Student: The target is peptidoglycan-associated lipoprotein from Mesorhizobium japonicum: CASKKTPNNAADLGLNGAGAATPGSAQDFTVNIGDRIFFDTDSSSIRADAQTTLARQAQWLNQYKQYAIVVEGHADERGTREYNLALGARRAAAARDFLVSKGVASSRLKTISYGKERPVAVCDDISCWSQNRRAVTTLSGAGS

The starting binder is a nanobody: QVQLVESGGGVVQPGRSLRLSCAASGFIAGIAVMGWYRQAPGKQRELVARILVNSGVTNYADSVKGRFTISRDNSKNTMYLQMNSLKPEDTAVYYCAALSFSYSGSRSYHWGQGTQVTVSS

Modelled complex:
Amino acid sequence: CASKKTPNNAADLGLNGAGAATPGSAQDFTVNIGDRIFFDTDSSSIRADAQTTLARQAQWLNQYKQYAIVVEGHADERGTREYNLALGARRAAAARDFLVSKGVASSRLKTISYGKERPVAVCDDISCWSQNRRAVTTLSGAGS
Amino acid sequence: QVQLVESGGGVVQPGRSLRLSCAASGFIAGIAVMGWYRQAPGKQRELVARILVNSGVTNYADSVKGRFTISRDNSKNTMYLQMNSLKPEDTAVYYCAALSFSYSGSRSYHWGQGTQVTVSS
Repeated sequence: CASKKTPNNAADLGLNGAGAATPGSAQDFTVNIGDRIFFDTDSSSIRADAQTTLARQAQWLNQYKQYAIVVEGHADERGTREYNLALGARRAAAARDFLVSKGVASSRLKTISYGKERPVAVCDDISCWSQNRRAVTTLSGAGS
Repeated sequence: QVQLVESGGGVVQPGRSLRLSCAASGFIAGIAVMGWYRQAPGKQRELVARILVNSGVTNYADSVKGRFTISRDNSKNTMYLQMNSLKPEDTAVYYCAALSFSYSGSRSYHWGQGTQVTVSS
């Protein structure tokens, strides 16, 4: 039987345009590297799994130096707006500092905190809160 | 633990329109890309359209450009495919798919169950 096997995964979701991802594009970063890490409750410490992701991000960012970078910090809904704004700032700073430790020039990096104001998942339990405790690495257009 | 549920398929005459929906649930924070695939009888499953969740950037297969529009409602975690000017060649099972990164950064792909679209006179 010569029929081709249907892929078990959607590998070409990671491709640009007619199915090809341009190396070094913002899309390449988002679909091949991954732009986010997650945190434990009330923590800004970079977990071991997050260190792996951030190291891959740094390697890519060191190869494609044209991008300015904004690291966004987020928290789940528990606590005051002011507390979560501060927690988000610490999460963004921790992720930024990790990238710097891996050779990404600090002049390329900015941080911002959204606190609890930009939830991905909304419900009153751990399944949603864990999804909101995150830092997201975003690429700005051509930086200086 | 991403779950995808499609709806909106059916039988239509050439030239008519359909709108497919795909609702995502479970671990949605890791979803980076969503898209629509289709598989016609005797053919390989092919990517029709995709959308990047963060930026909203879209890409389309050449065979559907100008006729199909992919979109996403972030507040409902639902992706849509508006299919205009349908042709018999568009007859296929349409699948919702997502690329997700786990908490640990591992990539995984998720599929819906599929919805049949039949274009015939």

How does it sit?

Tutor: All structures and binding effects here are computed, not measured. Numbering is sequential along each chain, without an antibody scheme.

The binder's CDR1 backbone hydrogen-bonds to target Gln131 and Arg36. CDR2 reaches target Gln27 and Asp35, and CDR3 covers target Val31 through Gly34, plus Phe38. Framework Tyr37 and Leu47 meet the target loop around Leu13.

Student: Step 1 is Ile28Thr. What happens?

Tutor: Ile28, in CDR1, touches target Val120, and its backbone bonds to Gln131. The calculation strongly disfavors threonine and finds no reliable pose. The smaller, polar side chain may cover Val120 poorly. The start remains the incumbent, our running best.

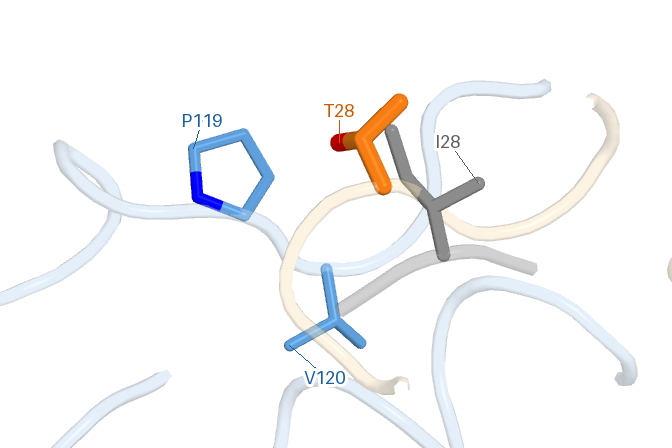
Ile28Thr, with the old binder overlaid on the new pose: old side chain gray, new orange, target Pro119 and Val120 blue. These views use one predicted model apiece and draw its polar contacts as dashes; the discussion ignores those that don't recur across predictions.

Student: Step 2 is Phe27Ile, next door?

Tutor: Phe27 rests against target Phe38 and Gln131. Isoleucine comes out behind in the prediction and is dropped. It makes no lasting contact, the pose shifts, and binder Gly26 and Ile28 lose their bonds to Gln131. The ring probably helps position CDR1.

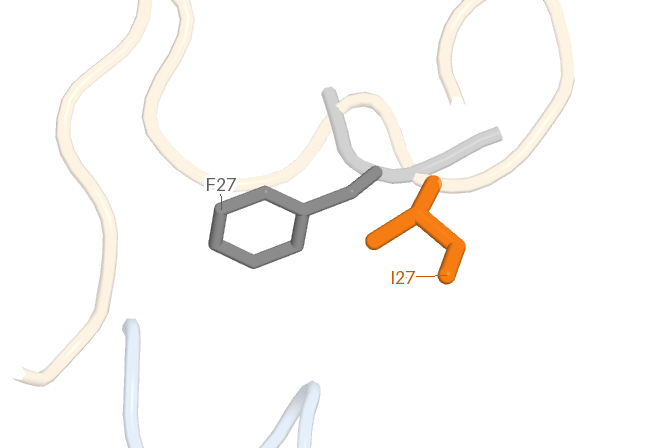
Phe27Ile, with the old binder overlaid on the new pose.

Student: And Ile28Tyr in step 3?

Tutor: This replaces the isoleucine beside target Val120 with a ring. It is expected to hurt greatly, so the start stays. No dependable pose emerges; perhaps tyrosine is too bulky.

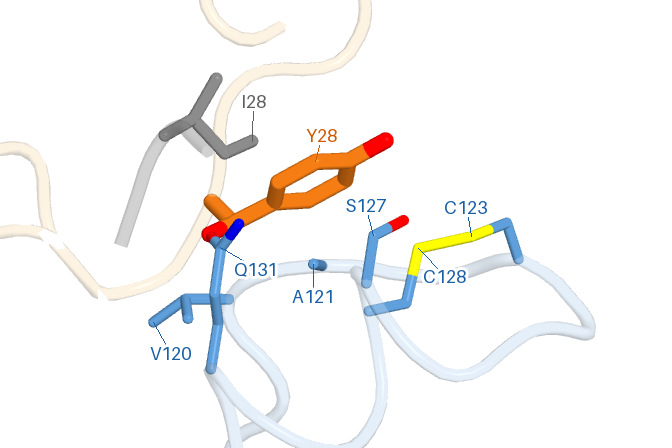
Ile28Tyr near target Val120, Ala121 and Gln131.

Student: What about step 4, Leu52Phe?

Tutor: Leu52, in CDR2, touches target Gln27. Phenylalanine is favored by the calculation and joins the incumbent. It keeps Gln27 and adds Leu15 and Val31, suggesting that the larger side chain buries more hydrophobic target surface.

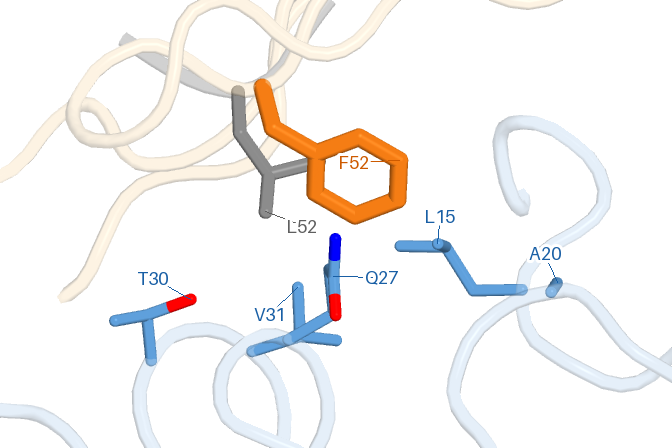
Leu52Phe with target Leu15, Gln27 and Val31.

Student: Step 5 combines Tyr103Arg and Tyr109Leu in CDR3.

Tutor: Tyr103 contacts target Phe38 and Ser130. Tyr109 lies along target Ala11, Asp12 and Leu13, bonding to Asp12's backbone. The pair comes out level in the prediction and is not kept. Arg103 hydrogen-bonds to Ser130, while Leu109 meets target Thr6, Asp12 and Leu13, so gains may balance losses.

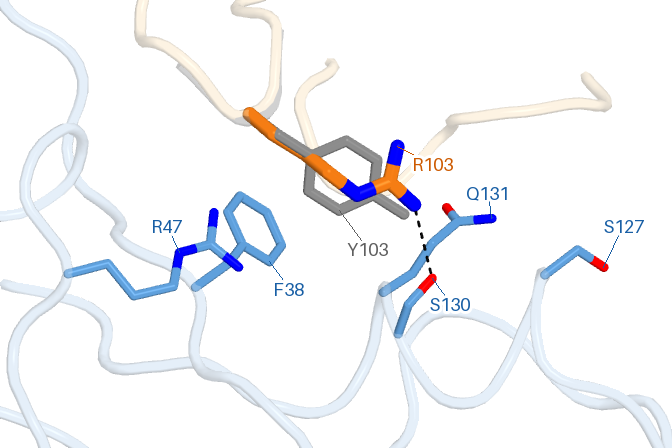
Tyr103Arg with target Phe38, Arg47 and Ser130.

Student: And Tyr103Arg alone, in step 6?

Tutor: Replacing the ring beside target Phe38 and Ser130 leaves the prediction about unchanged, and tyrosine stays. Arginine lies against Phe38 and bonds to Ser130, apparently doing a comparable job.

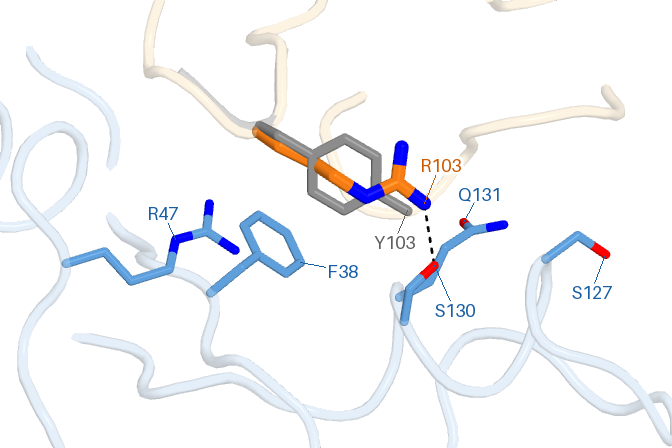
Tyr103Arg near target Phe38, Ser130 and Gln131.

Student: How does Tyr109Arg fare in step 7?

Tutor: Tyrosine touches target Ala11 through Leu13 and bonds to the backbone there. Arginine comes out ahead in the prediction and is carried forward. It contacts Asp12 and Leu13. Its positive charge may suit the acidic Asp12, although no salt bridge appears.

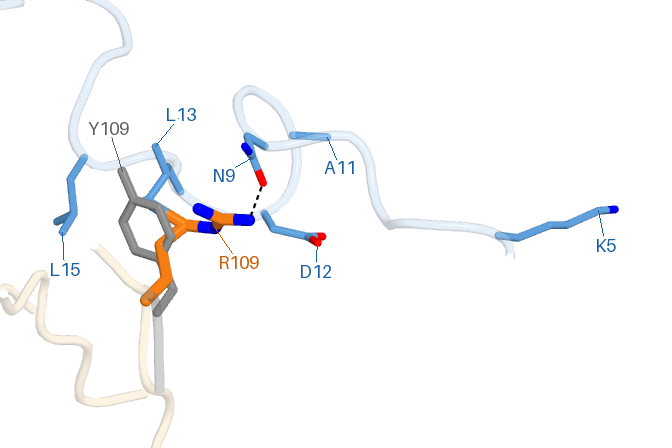
Tyr109Arg with target Ala11, Asp12 and Leu13.

Student: Step 8 pairs Arg50Phe with Phe101Arg.

Tutor: Arg50, in CDR2, bonds to target Gly19's backbone; Phe101, in CDR3, covers target Val31, Ile33 and Gly34. The pair is expected to hurt and is discarded. Phe50 touches target Gly14 and Ala20. Arg101 bonds to the backbone of target Val31 and Asn32 but sits near target Arg56. Repulsion may contribute, though neither substitution is isolated.

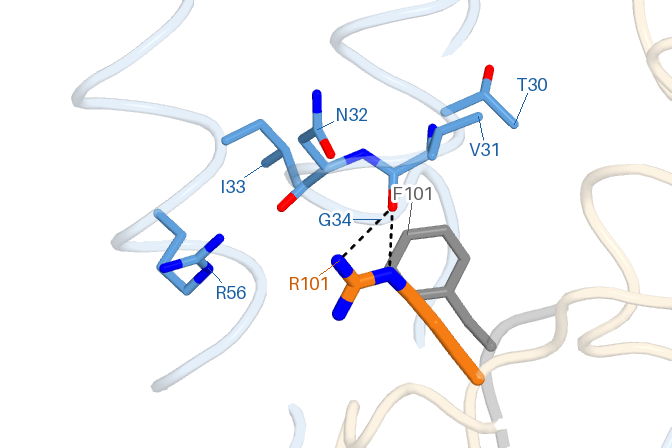
Phe101Arg with target Val31, Asn32 and Arg56.

Student: Step 9 tries Ile28Thr on the current incumbent.

Tutor: Ile28 still meets target Val120 and Gln131. Threonine falls far behind in the prediction, again without a trustworthy pose. The retained substitutions apparently cannot compensate, so isoleucine stays.

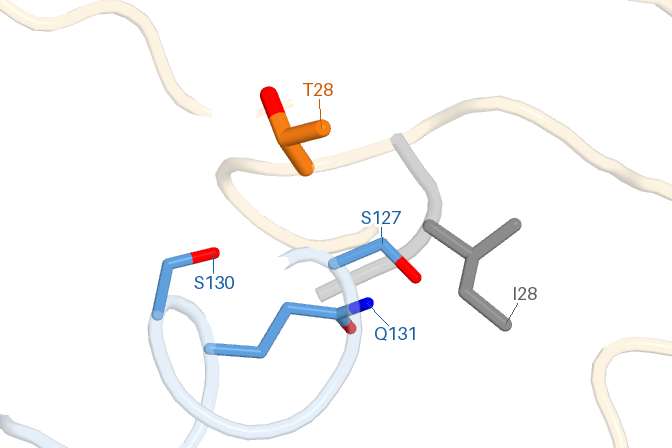
Ile28Thr near target Ser127, Ser130 and Gln131, with the old binder overlaid on the new pose.

Student: What does Ala98Leu do in step 10?

Tutor: Ala98, at the base of CDR3, has no persistent target contact. Leucine is heavily disfavored by the calculation and dropped. With no reliable pose, contacts cannot explain this; the added bulk might disturb the binder's own packing.

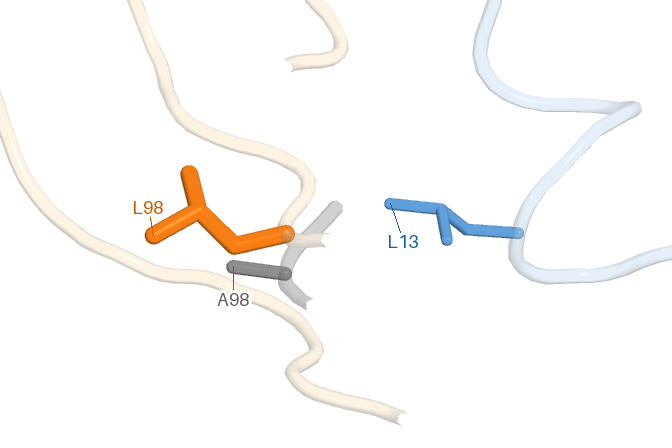
Ala98Leu near target Leu13.

Student: Step 11 brings Val33Leu and Asn54Thr.

Tutor: Val33, in CDR1, touches target Val31, and Asn54, in CDR2, hydrogen-bonds to target Asp35. Together the substitutions are expected to help, and both enter the incumbent. Leu33 reaches target Leu13, Leu15 and Val31, while Thr54 only grazes Thr30, Asp35 and Arg36. Broader hydrophobic contact is one possibility, but this step cannot assign credit.

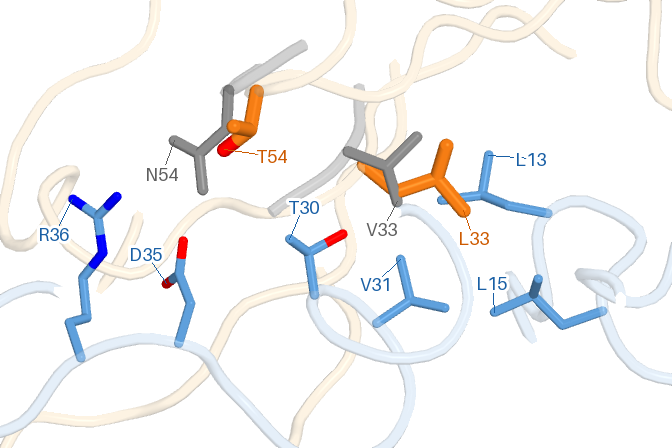
Val33Leu and Asn54Thr with target Leu13, Leu15, Val31 and Asp35.

Student: Step 12 reverses one of them, with Leu33Val.

Tutor: Leu33 spans target Leu13, Leu15 and Val31. The calculation rates valine about equal, so leucine stays. Valine retains Leu13 and Val31. This suggests that leucine's extra reach matters little and Thr54 may account for the earlier gain, though its sparse contacts do not show why.

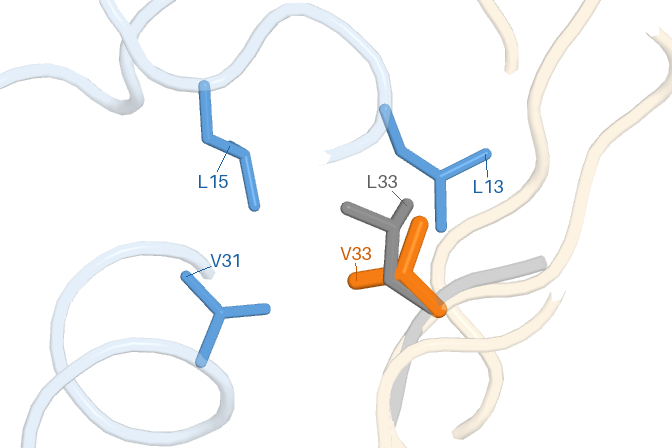
Leu33Val with target Leu13, Leu15 and Val31.

Student: What about step 13, Arg50His and Ser55His in CDR2?

Tutor: Arg50 now bonds to the backbone of target Leu13 and Gly19, and Ser55 to target Gln27. The prediction is essentially a tie, and the incumbent holds. His50 skims target Gly14 and Ala20, while His55 rests against Ala26 and Thr30. New packing may offset the lost bonds.

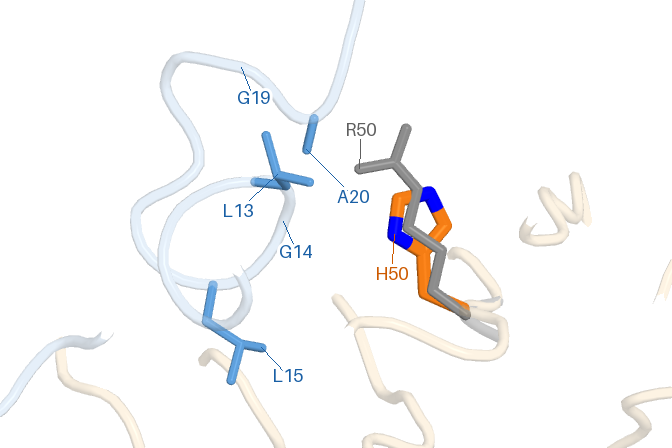
Arg50His with target Leu13, Gly14, Gly19 and Ala20.

Student: And Ile28Thr on this incumbent, in step 14?

Tutor: Isoleucine has the same target partners, Val120 and Gln131. Threonine is strongly disfavored by the calculation and not kept. It merely brushes target Phe38, Ser130 and Gln131. Binder Gly26 loses its bond to Gln131, and Phe27 gains one but loses its packing. Ile28 seems to hold this stretch in place.

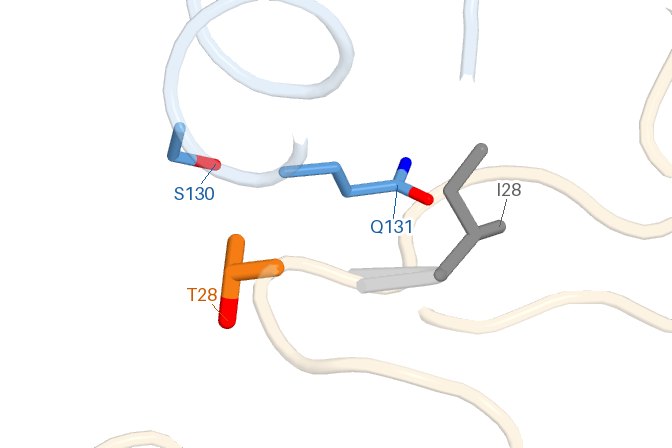
Ile28Thr near target Ser130 and Gln131, with the old binder overlaid on the new pose.

Student: Step 15 combines Ala29Phe and Phe101Val.

Tutor: Ala29, in CDR1, nestles against target Phe38, Val120 and Gln131, its backbone bonding to Arg36 and Gln131. Phe101 covers target Val31, Ile33 and Gly34. The pair comes out far behind in the prediction, lacks a credible pose and is dropped. Crowding at 29, lost coverage at 101, or both could be responsible.

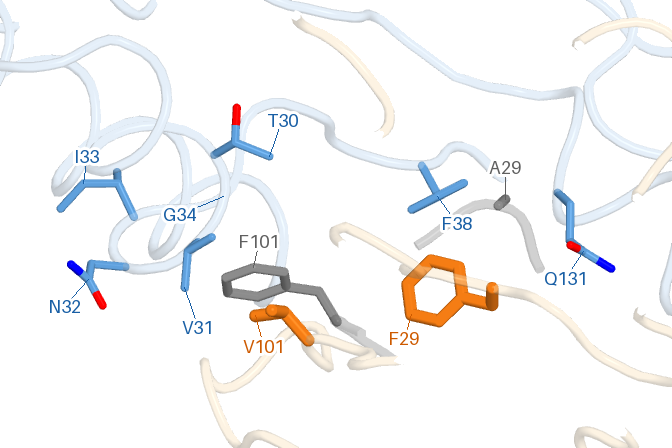
Ala29Phe and Phe101Val with target Val31, Ile33, Phe38 and Gln131.

Student: Which design is best overall?

Tutor: The incumbent from step 11, carrying Val33Leu, Leu52Phe, Asn54Thr and Tyr109Arg. It is predicted to be far better than the start, with a confidently modelled interface: QVQLVESGGGVVQPGRSLRLSCAASGFIAGIALMGWYRQAPGKQRELVARIFVTSGVTNYADSVKGRFTISRDNSKNTMYLQMNSLKPEDTAVYYCAALSFSYSGSRSRHWGQGTQVTVSS

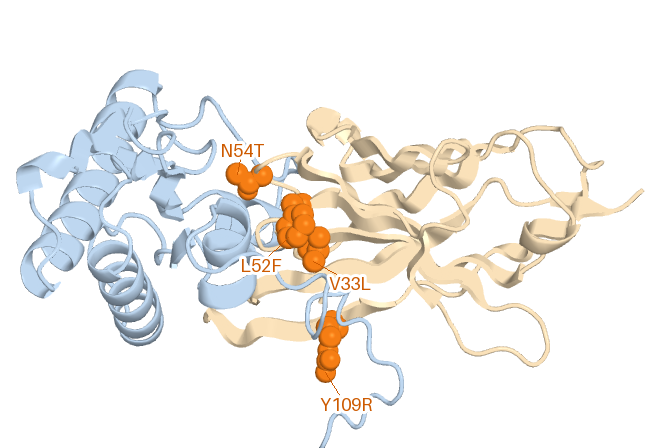
The final complex, target pale blue and binder pale orange, with side chains that differ from the start as orange spheres.

Student: So what does this target want from a binder?

Tutor: The predictions favor a CDR1 whose backbone bonds to target Gln131 and Arg36, with aromatic Phe27, aliphatic Ile28 and probably a small residue at 29. They favor Phe52 against target Leu15 and Val31, Arg109 beside target Asp12 and, tentatively, Thr54. Binder position 33 accepts valine or leucine, and 103 tyrosine or arginine.

They argue against isoleucine at 27, threonine or tyrosine at 28, and leucine at 98. Keeping Phe101 and avoiding positive charge near target Arg56 also looks prudent, though that evidence comes only from paired substitutions.